# Designing a minibinder against ribosome-binding factor A

The target was ribosome-binding factor A from Planctomycetota.

Target sequence: MPSIRQEKMARVIKEAVSEAIANHLSDPRIEGFISVTQVNLPPDLRFADVYLSVFGVSEKAVMLTFKAITHASHRIQSVVSNRWHSKYCPTLRFHLDENFKKTLETMKLIEEANKAHEEKEKAEKEQQEQDDNPQQDQ

Starting binder sequence: SDEEILENFKEIMENVEQIFLDDIEFFLESGTVSEKGLEKYMKQFEKIMKFMMKKEKAFIKYMKRAKKQ

Predicted structure:
């Protein structure tokens, strides 16, 4: 278990990163539902590993959002530093939640099935229109 | 199987809802996220849940049609 100090520091970082993502980033590529699910501090306290869950409408949207957040790391670091009332603030490292690939795969399978269904309904509607008019090959 | 895909999708939606509830409790207890930040967070949650619910509804409709045939 981390020390009480490490737990307190992790909570401050989680709060600051959450606020920064919500209020301080203006990059239009940042979209979807984003949560800071875990913050780990290694014992030397030089780094903080920040884990994000990102839910979006596509894999591309999720990966663009994650890239935009990591590219804004010094902006996010600035927000954290303003809440960190000591000389040393850990350097932030961002990671996607370990379950993100399973989530993206499942969403892709649902979308593929729904798309196939929509195409089947379209084909059946076109065939019914031809059956109502018994002329061939129109 | 289609039943497995639907079950996995429902689990994902439940997970998103649980993350939302945990985050809301965290934000309210800490008081550090602004009202504007909280509103944006809630709007993004509503958007993703609405999107996912639409996909679920369409998939269930597909499954019901497949069973009738």

All structures and outcomes here were computational predictions, not laboratory measurements.

## Trial 1: I19->F and F59->W

Together, I19->F and F59->W were predicted to diminish binding sharply. Binder I19, in the first helix, had rested against target F33 and F55. Binder F59, in the second, had met target I110, A113 and N114. The variant could not be placed reliably, so crowding by either larger side chain remained only a possibility.

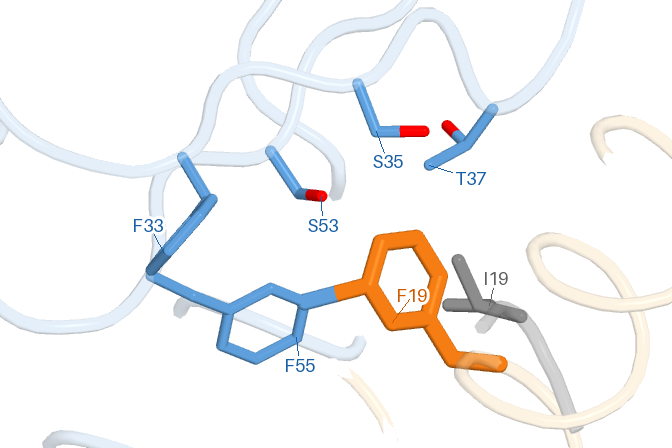
I19->F near target F33 and F55, with the old side chain gray, the new one orange and target residues blue. The close-ups each come from a single predicted structure, whose polar contacts are dashed; the description keeps to bonds found in a majority of the models.

## Trial 2: I19->K and K36->R

With I19->K and K36->R, predicted binding was essentially unchanged. The new lysine left target F33 but kept F55 and reached S35, T37 and S53, suggesting that position 19 could accommodate a flexible chain with a polar tip. Binder position 36 made no lasting contact either way.

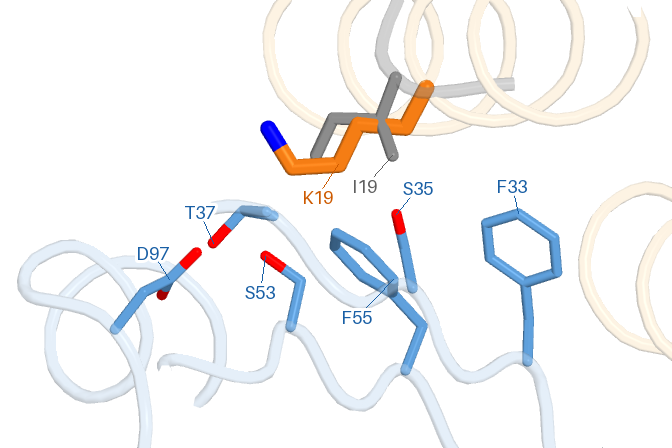
I19->K beside target F33, S35, T37, S53 and F55.

## Trial 3: K36->L and K40->E

K36->L with K40->E greatly reduced predicted binding. Both sat in the binder's second helix, where position 36 stayed clear of the target and position 40 lost only a glancing touch with target A22 and L25. These contacts did not explain so large a drop.

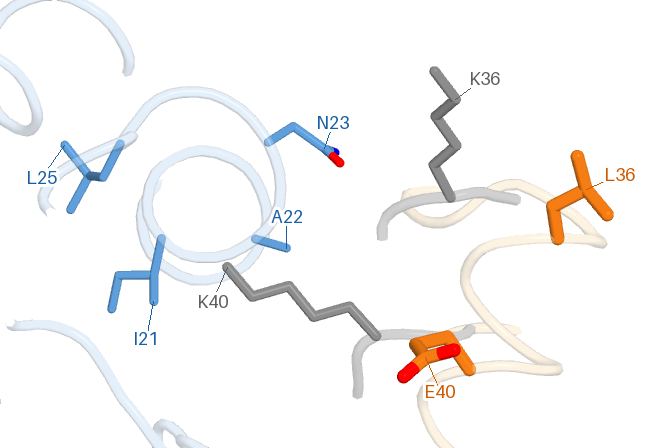
K40->E and K36->L with target A22, N23 and L25.

## Trial 4: D23->H and Q69->H

D23->H and Q69->H were predicted to weaken binding. Binder D23 had hydrogen-bonded to target S35, whereas histidine merely lay against it. The binder's terminal residue 69 only grazed the target in either form. The lost bond may have mattered, although new polar contacts appeared elsewhere, including a salt bridge from binder E29 to target R11.

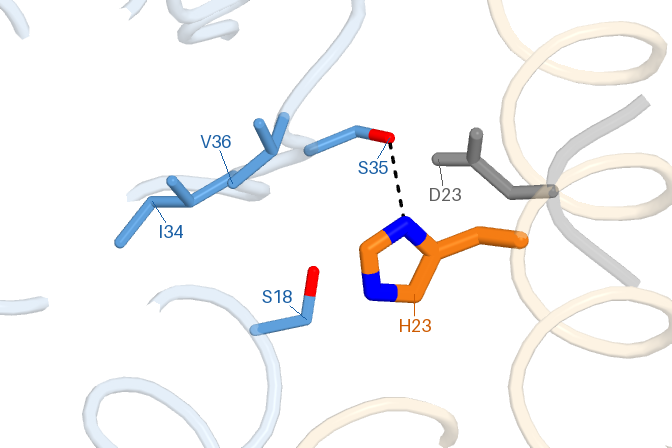
D23->H near target I34, S35 and V36.

## Trial 5: Y41->K and F45->Q

Predicted binding fell steeply with Y41->K and F45->Q. Both binder rings had pressed against target F33. Lysine kept that contact and hydrogen-bonded to the backbone of target I34, but glutamine hardly reached F33, and binder V16 and I19 lost it too. The pair probably loosened the hydrophobic cluster around this target ring.

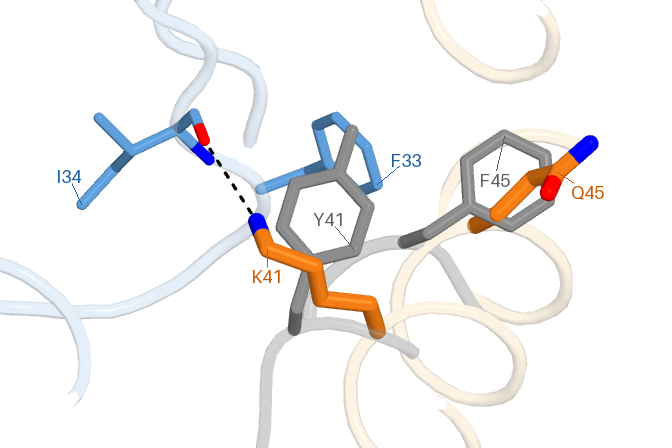
Y41->K and F45->Q beside target F33 and I34.

## Trial 6: V33->I and F51->R

The combination of V33->I and F51->R was predicted to diminish binding. In the binder's loop, isoleucine reached target E19, which valine had only brushed. Binder F51 had lain across target V57 and M107, while arginine kept only V57. A charged group plausibly suited that nonpolar patch poorly, though neither substitution was tested alone.

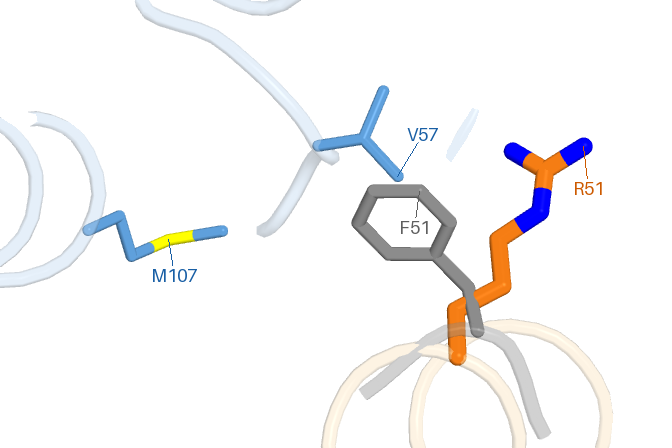
F51->R with target V57 and M107.

## Trial 7: I12->T and F45->R

After I12->T and F45->R, predicted binding was reduced. Threonine preserved the binder's contacts with target T103 and T106 and added a hydrogen bond to T106. Arginine, however, lost hold of target F33. As in trial 5, a polar residue at binder position 45 accompanied a decline, hinting that its hydrophobic contact mattered.

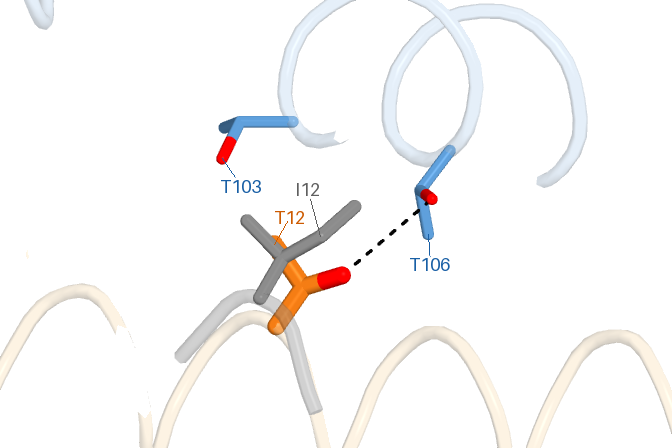
I12->T against target T103 and T106.

## Trial 8: F9->N and D23->S

F9->N plus D23->S was predicted to weaken binding substantially. Binder F9 had covered target T106, M107 and I110, and the smaller, polar asparagine lost M107. Serine retained the hydrogen bond to target S35, while binder Q44 parted from target G32. Poorer hydrophobic coverage was a reasonable explanation, but the missing aspartate charge could also have contributed.

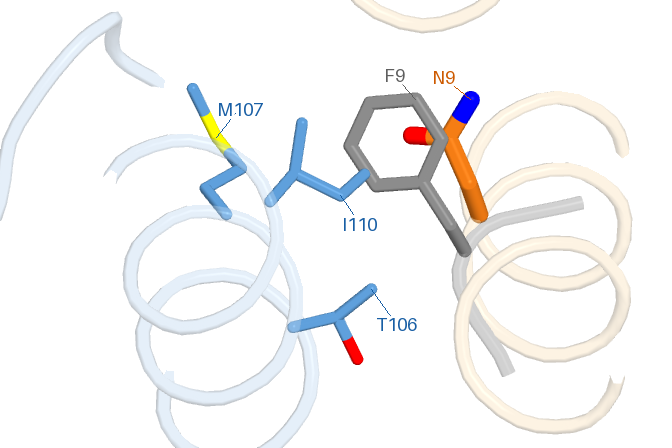
F9->N near target T106, M107 and I110.

## Trial 9: V16->P and K36->S

A large loss of predicted binding followed V16->P and K36->S. Binder V16 had nestled against target F33 and F55, whereas K36 had no stable partner. No dependable bound arrangement emerged. Proline lacks the backbone hydrogen that helices need for bonding, so it may have distorted the binder's first helix.

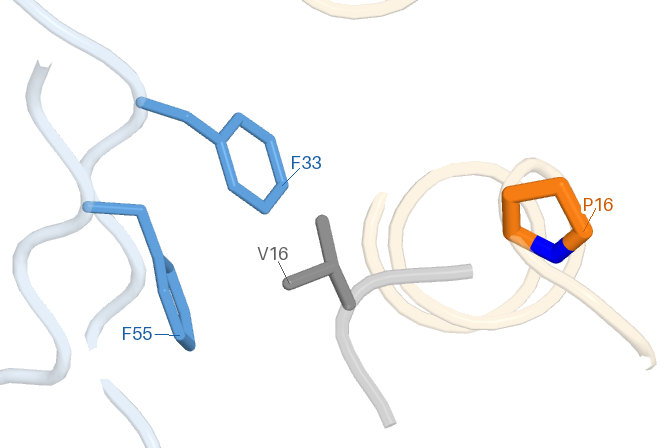
V16->P overlaid on the earlier design's pose, with target F33 and F55.

## Trial 10: F9->L and T32->V

F9->L and T32->V were predicted to boost binding, and this variant replaced the starting design as the running best. Leucine gave up target T106 but, unlike asparagine, kept both M107 and I110. In the binder's loop, valine retained target E15, traded R83 for E19 and made a backbone hydrogen bond to N23. Binder S34 also gained a backbone bond to target N23. A better seated loop may have helped, though the two substitutions shared the credit.

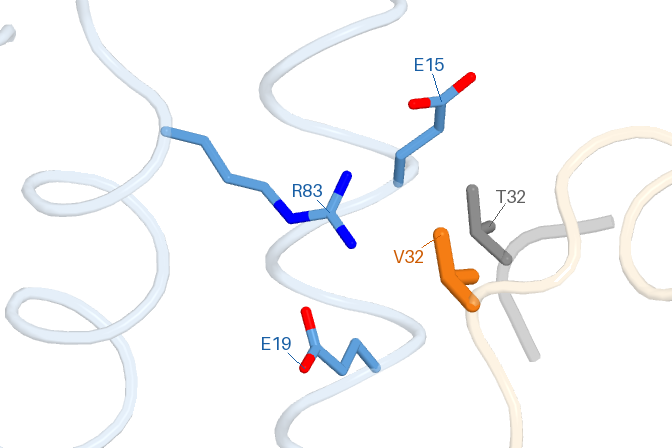
T32->V among target E15, E19 and R83.

## Trial 11: N8->W and Q44->N

N8->W and Q44->N left predicted binding about the same. Binder position 8 switched from target K102 to L109. The shorter amide at position 44 lost target F33 but stayed against G32 and hydrogen-bonded to its backbone. These exchanges brought no net advantage, and neither was kept.

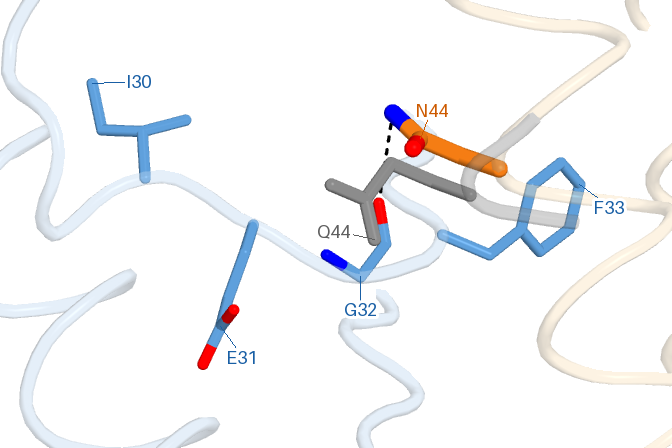
Q44->N beside target G32 and F33.

## Trial 12: F20->V and Q44->M

Predicted binding was reduced by F20->V and Q44->M. Valine still touched target F33, and methionine added target E31 to the G32 and F33 contacts. Yet binder V16 lost target F33, and binder M52 lost target M107. Shrinking residue 20 may have disturbed the surrounding packing, although the methionine could not be ruled out.

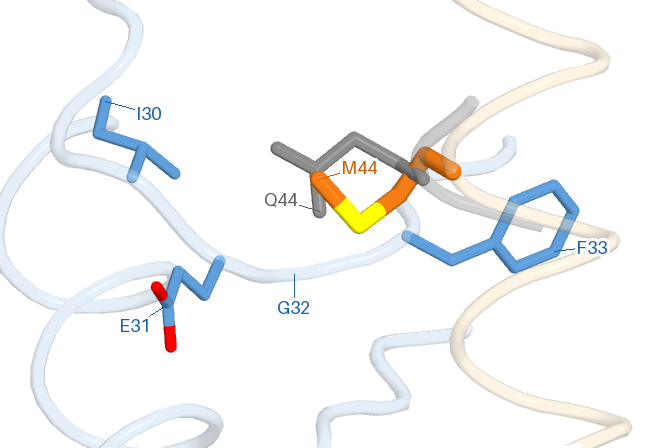
Q44->M near target E31, G32 and F33.

## Trial 13: S30->Y and I48->L

S30->Y with I48->L was predicted to diminish binding severely. Tyrosine met target R11 in place of E15, and nearby binder V32 lost target E19. Leucine at position 48 kept target F33 and F55 but lost G56. Extra bulk beside the binder's loop or altered branching in its second helix could each have spoiled the fit.

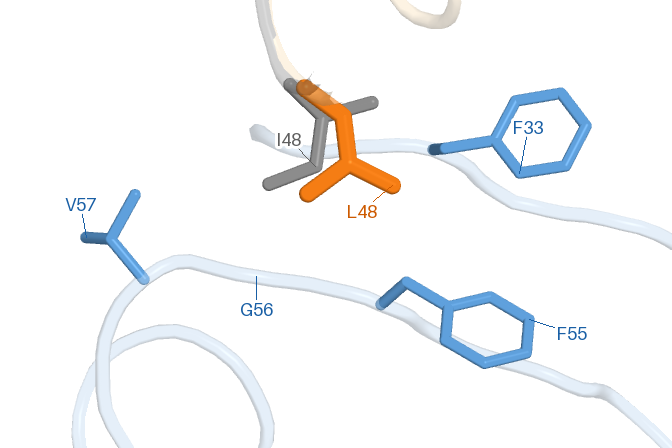
I48->L with target F33, F55 and G56.

## Trial 14: F26->M and R65->W

Predicted binding was improved with F26->M and R65->W, and both were carried into the new running best. Methionine kept the contacts of binder F26 with target K14 and E15. Near the end of the binder's second helix, tryptophan lay against target H117 and K120, giving up arginine's hydrogen bond to H117 and salt bridge to E121. Its broad ring may have suited the histidine and the lysine's carbon chain, but its effect was not separated from methionine's.

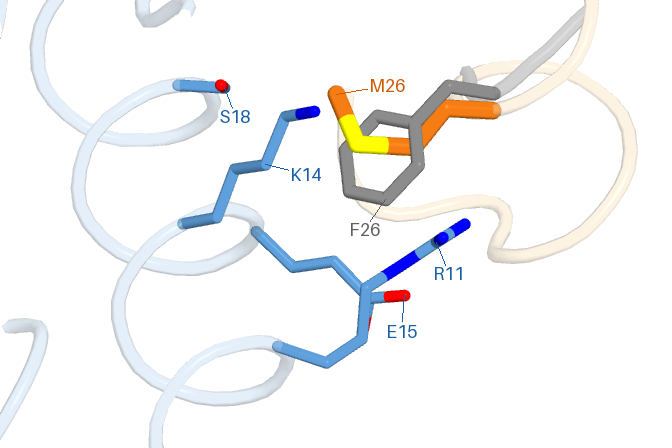
F26->M beside target K14 and E15.

## Trial 15: Y41->H and F51->Y

Y41->H and F51->Y made little difference to predicted binding. Histidine maintained the binder's contact with target F33. Tyrosine, unlike the earlier arginine, held both target V57 and M107, and it also hydrogen-bonded to the V57 backbone. An aromatic ring seemed to suit position 51, with no evident reward for the extra bond.

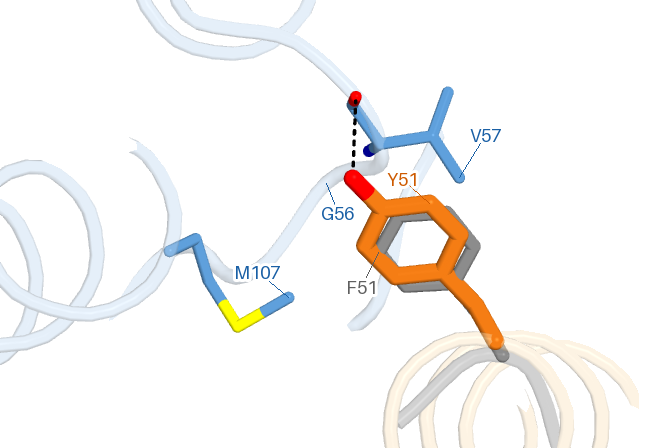
F51->Y near target G56, V57 and M107.

## Trial 16: Y41->H and Q44->R

Predicted binding held roughly steady with Y41->H and Q44->R. Histidine again met target F33. Arginine gave up the backbone bond to target G32 and lay along target I30 and F33, suggesting that the bond was replaceable. The running best stood.

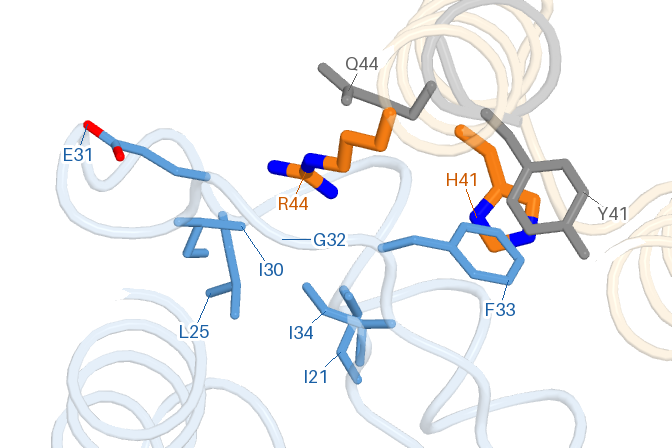
Q44->R and Y41->H with target I30, G32 and F33.

## Trial 17: N8->L and Y41->I

For N8->L and Y41->I, predicted binding was again about level. Leucine only skimmed target K102 and T106, which asparagine had contacted. Isoleucine still reached target F33, although binder I48 lost it. Position 41 apparently did not require an aromatic ring.

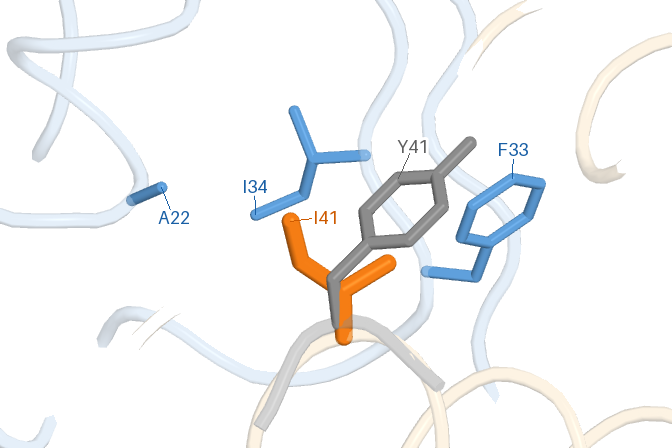
Y41->I beside target A22, F33 and I34.

## The final design

The best design overall came from trial 14. It carried F9->L, F26->M, T32->V and R65->W, and was predicted to bind more strongly than the start, with a confidently modelled interface.

Final binder sequence: SDEEILENLKEIMENVEQIFLDDIEMFLESGVVSEKGLEKYMKQFEKIMKFMMKKEKAFIKYMKWAKKQ

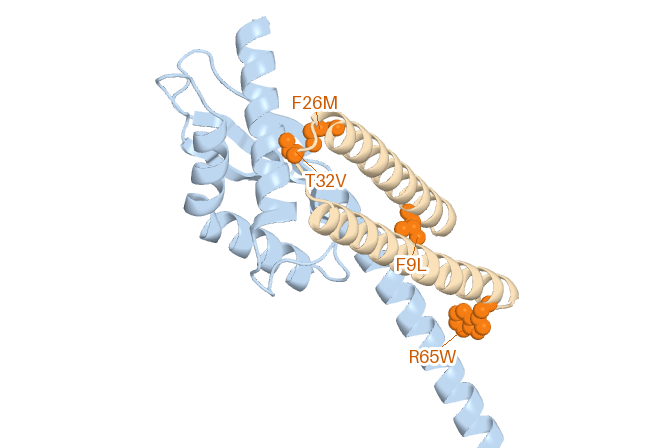
The whole final complex, with the target pale blue, the binder pale orange and side chains differing from the start as orange spheres.

## What this target wanted from a binder

Because substitutions came in pairs, preferences at single positions remained inferences. The predictions favored a hydrophobic cluster around target F33, supplied by binder V16, I19, F20, Y41, F45 and I48, with V16, I19 and I48 also covering target F55. They favored an aromatic residue at binder position 51 against target V57 and M107. Along the target helix spanning T103 to K120, they favored nonpolar binder residues I5, L9, I12 and F59, followed by the rings of Y62 and W65.

On the other flank, the favored design placed binder M26, a small S30 and V32 against target E15, with its loop hydrogen-bonded to target N23 and binder D23 bonded to target S35. Binder positions 8, 41 and 44 tolerated several side chains, and position 19 accepted lysine.

The predictions disfavored variants with polar residues at binder positions 9 or 45, arginine at 51, histidine at 23 or proline within the first helix. Shrinking binder F20, enlarging I19 and F59 together, pairing S30->Y with I48->L, or replacing K36 and K40 with leucine and glutamate also accompanied weaker predicted binding. Overall, they favored preserving close hydrophobic packing, while added hydrogen bonds were no guarantee of a gain.